Scientist: The binder covers a mostly helical patch, with neighbouring loops, on the putative ribosomal N-acetyltransferase YdaF. The target sequence is: MIDEKEFPVIETKRLVLDRITTENQYTLFKYWSDEIVTKYMNIVPIKTIDEVKSMISFFNELFYKNEAVRWGIFRKEDNLLIGTCGFNSGLQEDSFIGRIGCDLYHEFWGKGFMKEALQNLIDYGFENFGVTRIEAYAMKENVNSERLLNKLGFTREGLLREHGIYKGELHDEYIFSVLKKEWK

The starting minibinder, 66 residues long, is: MSERQERLVDRFLINAKLLADIYADRIEEDGSNIEEDLEDFRIDLRDAFLEFKSELREVIEEERRQ

Backbone model:
């Protein structure tokens, strides 16, 4: 399948959110094989470069099917890929709820990058998709993500028991949401 | 070498360093599979080199047609 469908680029103060390509495969291999980064990620642990290539191909396939979109988070100053974020659902025309996720390499934590990326991602989603509600799930133990979602204005709606799979095990998740009418 | 060719070399060196870091960290954290990890590193590095070689050849051929 050719990838000529125009990919939406989102610029922020310090970041460019853009398509992930195979040029990024070695950087993603490092990030997604790192136990610190993947501790709270809802993905199968990555052990091979071929798994990374498959994930990149899968993200591109979902984008062309209008099922999901995953951006690379690139730092403007040096074009370094520092993480990923996107909508796992909510792109199709009769969808009203979008679900988001992101990851950031641990070296870049604590500098406001994740908040900056998510703020602009959510702006984009409410302006460009038909969604009126955006959801995020976080492991109960992931206090940093809960703190971030609260700062972004999300409401914690409840605990979903054994709702996520993290490193092959079932874990409880909090569900957070924000409504379009609340979003500033 | 042209600037395009030099950038391909630099990118390969960055990727080789990333691969070395991945496998060094893996071995440090769990040394029970050292020979398997070293073989996986060798294979991934070989594949990265072959990708680099293919790209460099293409750039050289393009520049000769200019």
């Amino acid at each position: 399948m050719i990838d000529e469908k125009e990919f939406p680029v989102i610029e922020t103060k310090r970041l460019v959110l853009d398509r992930i390509t195979t040029e990024n495969q070695y950087t993603l291999f490092k990030y997604w094989s790192d136990e610190i980064v993947t501790k709270y990620m809802n993905i199968v642990p990555i052990k091979t470069i071929d798994e990374v290539k498959s994930m990149i191909s899968f993200f591109n396939e979902l984008f062309y099917k209008n099922e999901a979109v995953r951006w690379g988070i690139f730092r403007k100053e040096d074009n370094l890929l520092i993480g990923t974020c996107g909508f796992n659902s909510g792109l199709q025309e009769d969808s009203f709820i979008g679900r988001i996720g992101c990851d950031l390499y641990h070296e870049f934590w604590g500098k406001g990058f994740m908040k900056e990326a998510l703020q602009n991602l959510i702006d984009y989603g409410f302006e460009n998709f038909g969604v009126t509600r955006i959801e995020a799930y976080a492991m109960k133990e992931n206090v940093n993500s809960e703190r971030l979602l609260n700062k972004l204005g999300f409401t914690r709606e409840g605990l979903l028991r054994e709702h996520g799979i993290y490193k092959g095990e079932l874990h409880d998740e909090y569900i957070f949401s924000v409504l379009k009418k609340e979003w500033k | 070498m042209s600037e395009r060719q030099e950038r391909l070399v630099d990118r390969f060196l960055i990727n080789a360093k990333l691969l070395a870091d991945i496998y060094a960290d893996r071995i440090e954290e769990d040394g029970s599979n050292i020979e398997e990890d070293l073989e996986d590193f060798r294979i991934d590095l070989r594949d990265a080199f072959l990708e680099f070689k293919s790209e460099l050849r293409e750039v050289i051929e393009e520049e000769r047609r200019q």

How do they meet?

Colleague: The structures and binding effects here, however plausible, are computed rather than measured. The binder's first helix lies across the target's Tyr26, Thr27, Phe29 and Lys30, and its second helix also reaches Tyr26. Each design is made from the best so far, the parent.

Scientist: Does the I22Y, D44F design bind less well than the parent?

Colleague: Yes, far less well, by prediction. Binder Ile22 rests against target Phe29 and Lys30, while binder Asp44 only grazes Phe29 and Ile49. A ring at 22 may crowd the interface, but there is no reliable pose to confirm it.

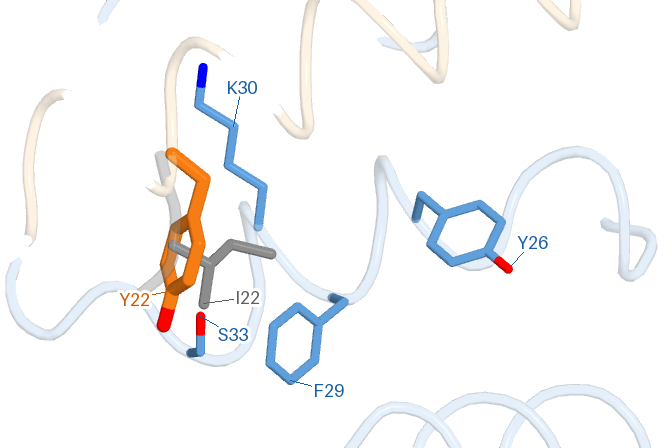
I22Y near target Tyr26, Phe29 and Lys30, with the old side chain gray, the new orange and target residues blue. Only one of the repeated predictions is pictured each time, with dashes for its possible hydrogen bonds; the text counts only contacts that most of the models share.

Scientist: Does D21S with D47S cost us any binding?

Colleague: Yes, predicted binding drops. Binder Asp21 just brushes target Lys30, and binder Asp47 has no lasting contact. Losing negative charge near the lysine might matter, though the mutant's placement is uncertain.

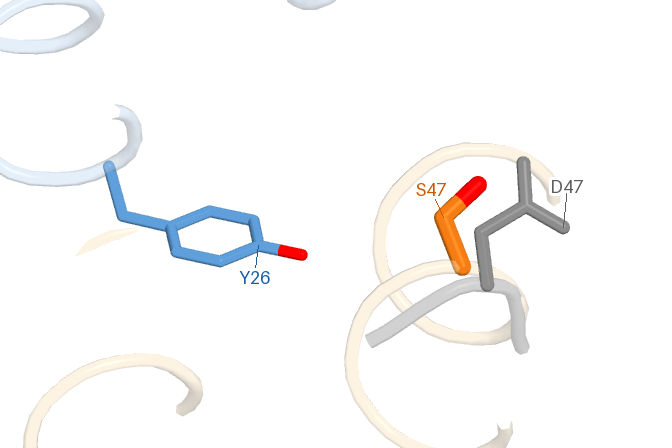
D47S overlaid on the parent's pose, with target Tyr26.

Scientist: Is the I14L, I22V design tighter or looser than the parent?

Colleague: Tighter in the prediction, so it becomes the parent. Binder Val22 keeps isoleucine's contacts with target Phe29 and Lys30, and binder Asp21 now leans on Lys30. Position 14 has no steady contact before or after. The smaller valine may let the helix settle, but either mutation could be responsible.

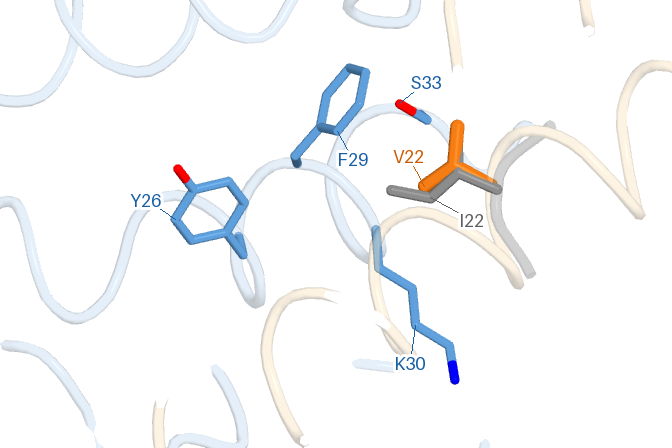
I22V with target Tyr26, Phe29 and Lys30.

Scientist: Is it correct that N15Y with D44S outperforms the parent?

Colleague: No, it is predicted to underperform badly, with no dependable pose. Binder Asn15 sits against target Tyr26, where another ring may not fit. Binder Asp44 has only glancing contacts to lose.

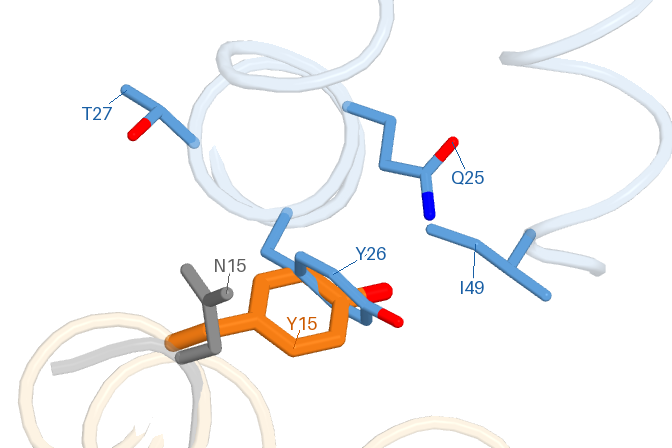
N15Y overlaid on the parent's pose, with target Gln25, Tyr26 and Thr27.

Scientist: Does L18F with D40E disrupt association?

Colleague: Yes, modelled association suffers severely, and the placement becomes unclear. Binder Leu18 nestles among target Tyr26, Thr27 and Lys30, perhaps too snugly for phenylalanine. Binder Asp40, in the second helix, makes no steady contact.

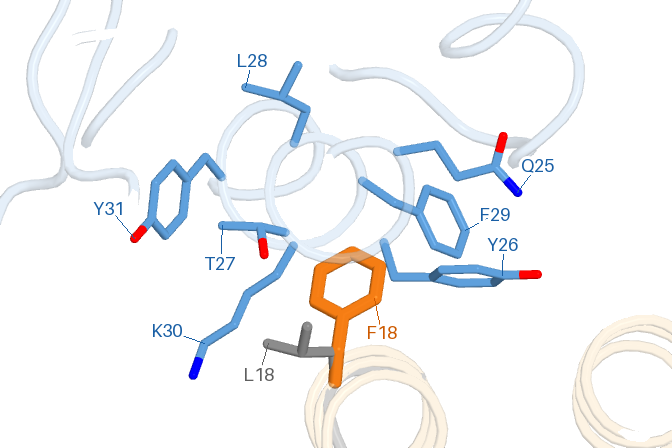
L18F overlaid on the parent's pose, with target Tyr26, Thr27 and Lys30.

Scientist: Say whether L18N with D40E hurts or helps.

Colleague: It helps predicted binding, and both carry forward. Binder Asn18 still touches target Lys30 and trades leucine's other packing for a hydrogen bond to Thr27. Binder Glu40 stays off the target. Elsewhere, binder Lys17 nears the like-charged Lys30, and binder Arg26 loses its packing against target Lys47. The previous design shares D40E, so the gap between the two comes from position 18, where a small amide seems to suit the threonine's hydroxyl.

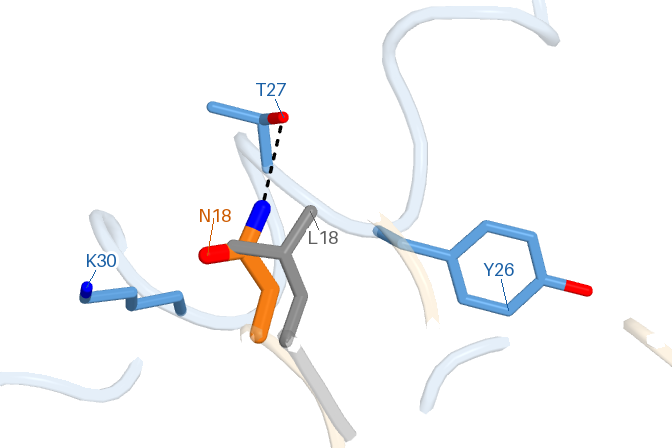
L18N with target Tyr26, Thr27 and Lys30.

Scientist: Does the N15I, A48R design bind less well than the parent?

Colleague: Yes, it is expected to bind far less well. Binder Asn15 and Ala48 meet target Tyr26 from different helices. A branched isoleucine or long arginine could crowd that ring, though no trustworthy pose emerges.

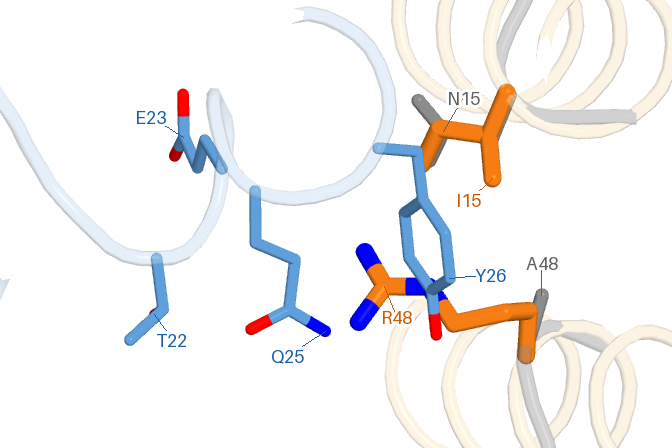
A48R and N15I overlaid on the parent's pose, with target Glu23 and Tyr26.

Scientist: Does N15Q with D21Y cost us anything?

Colleague: Yes, a great deal of predicted binding, along with any clear pose. The first mutation lengthens the side chain against target Tyr26. The second removes the salt bridge that binder Asp21 now makes with target Lys30. Either could account for the loss.

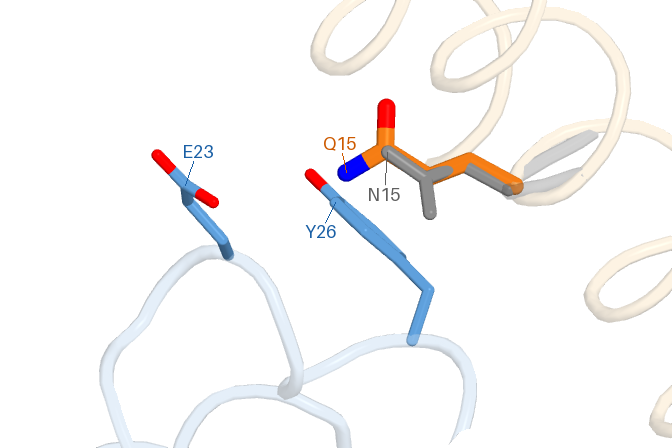
N15Q overlaid on the parent's pose, with target Glu23 and Tyr26.

Scientist: Is the N15D, D44Y design tighter or looser?

Colleague: Tighter, as computed, and it is the new parent. Binder Asp15, about asparagine's size, stays against target Tyr26. Where binder Asp44 only skims the surface, Tyr44 packs against target Phe29 and Ile49 and hydrogen-bonds to the Ile49 backbone. Binder Leu14 also reaches target Leu80, while binder Glu55 comes near the like-charged target Glu23. Tyrosine covering a hydrophobic patch is a likely explanation, but it is never tried alone.

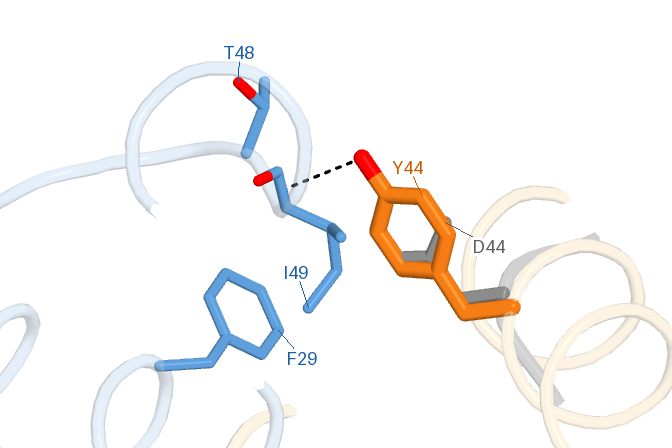
D44Y with target Phe29, Thr48 and Ile49.

Scientist: Is it correct that K17Y with R26W outperforms this parent?

Colleague: No, predicted binding falls far below it, and the pose is unresolved. Replacing binder Lys17 should ease repulsion with target Lys30. However, binder Arg26 here lies against target Lys47 and hydrogen-bonds to its backbone, which a rigid tryptophan may fail to do.

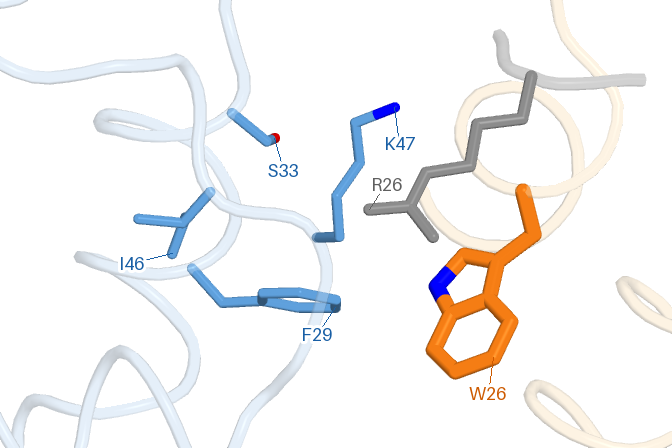
R26W overlaid on the parent's pose, with target Phe29, Ile46 and Lys47.

Scientist: Does D15Y with D21K disrupt association?

Colleague: Yes, greatly in the prediction, leaving no convincing placement. A bulky ring again replaces a small binder residue beside target Tyr26. The salt-bridge partner of target Lys30 also turns positive, which probably repels it.

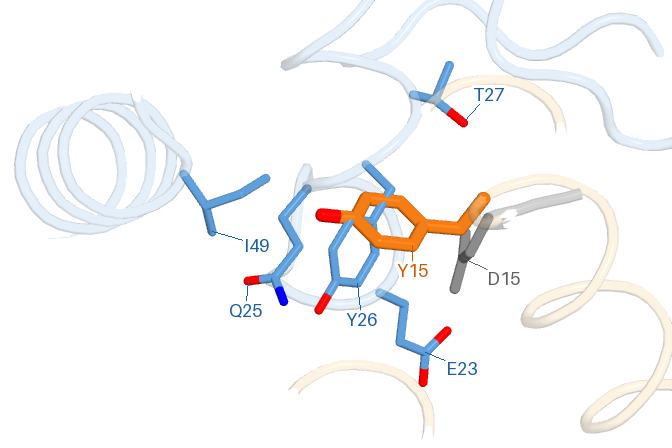
D15Y overlaid on the parent's pose, with target Glu23, Tyr26 and Thr27.

Scientist: Say whether N33K with L50R hurts or helps.

Colleague: It helps modelled binding, so both join the parent. Binder position 33 lies in a loop and 50 in the second helix, and neither steadily touches the target before or after. The contacts don't explain this gain.

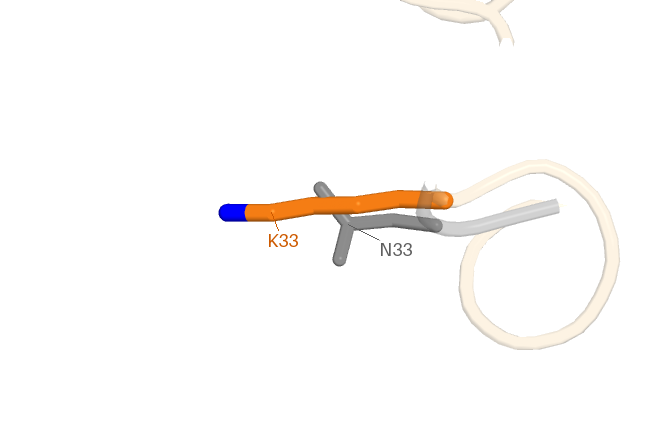
N33K, with no target residue close enough to draw.

Scientist: Does the N18W, A48W design bind less well than the parent?

Colleague: Yes, predicted binding is far weaker, and the binder sits differently. Its Asn18 contacts with target Thr27 and Lys30 are gone, as is its Ala48 contact with Tyr26. Both tryptophans touch target Val44 instead, and Trp18 also meets target Met55 and Phe58 and hydrogen-bonds to Ser54. The original site probably lacks room for them.

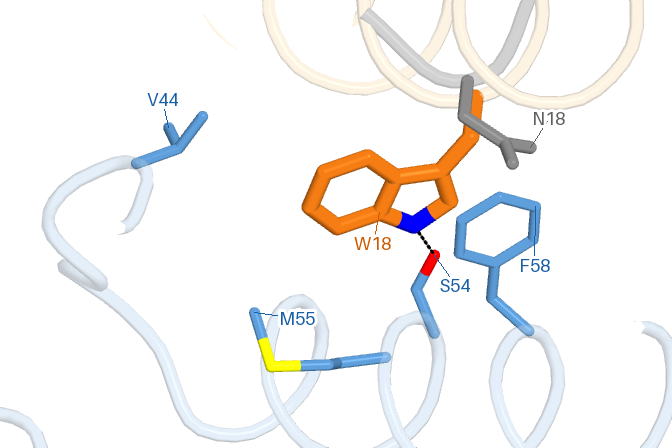
N18W, with the parent overlaid on the new pose, near target Val44, Ser54, Met55 and Phe58.

Scientist: Does R11H with D15M cost us any binding?

Colleague: Yes, the computed loss is large. Binder Arg11 forms a salt bridge with target Glu23. His11 still touches that residue and hydrogen-bonds to its backbone, but the bridge is lost. Binder Met15 lies against target Tyr26, as aspartate does. The missing charge pair or the longer side chain could be to blame.

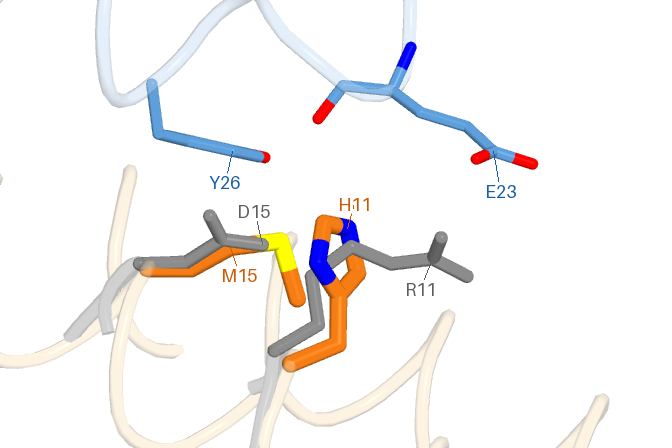
R11H and D15M with target Glu23 and Tyr26.

Scientist: Is the L14Q, N18Y design tighter or looser?

Colleague: Much looser, by prediction, and in a different pose. Binder position 14 loses target Leu80. Binder Tyr18 leaves target Thr27 and Lys30 to hydrogen-bond with Glu146 and rest on Arg147. This again suggests that rings fit poorly at 18.

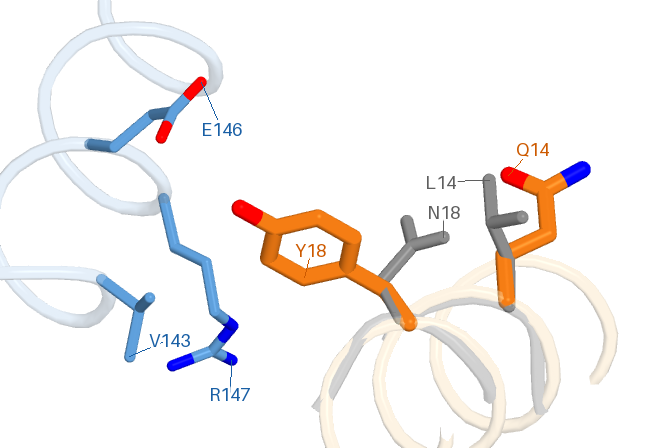
N18Y and L14Q, with the parent overlaid on the new pose, near target Val143, Glu146 and Arg147.

Scientist: Which design is best overall?

Colleague: The one carrying I14L, N15D, L18N, I22V, N33K, D40E, D44Y and L50R. It is predicted to bind far better than the start, with a confidently modelled interface. Its sequence is: MSERQERLVDRFLLDAKNLADVYADRIEEDGSKIEEDLEEFRIYLRDAFREFKSELREVIEEERRQ

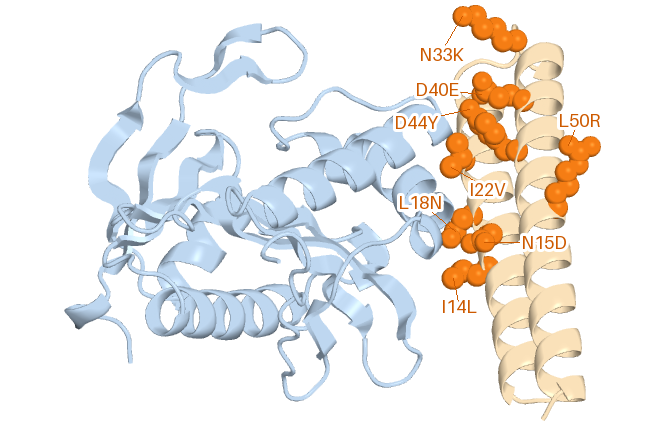
The final complex, with the target pale blue, the binder pale orange and side chains that differ from the start as orange spheres.

Scientist: So what does this target want from a binder?

Colleague: The predictions favor close packing around target Tyr26 and Phe29, supplied by binder Leu19, Val22 and Tyr23, with small residues at 15 and 48 and a tyrosine at 44 reaching target Ile49. Binder Leu14 adds a hydrophobic contact with target Leu80. Around that core, they favor polar binder-to-target pairs: Arg11 with Glu23, Asn18 with Thr27, Asp21 with Lys30, and Arg26 with the Lys47 backbone.

They disfavor bulk at binder positions 15, 18, 22 and 48, and giving up the charges at 11, 21 or 26. Because the mutations all come in pairs, most of these single-position preferences remain inferences.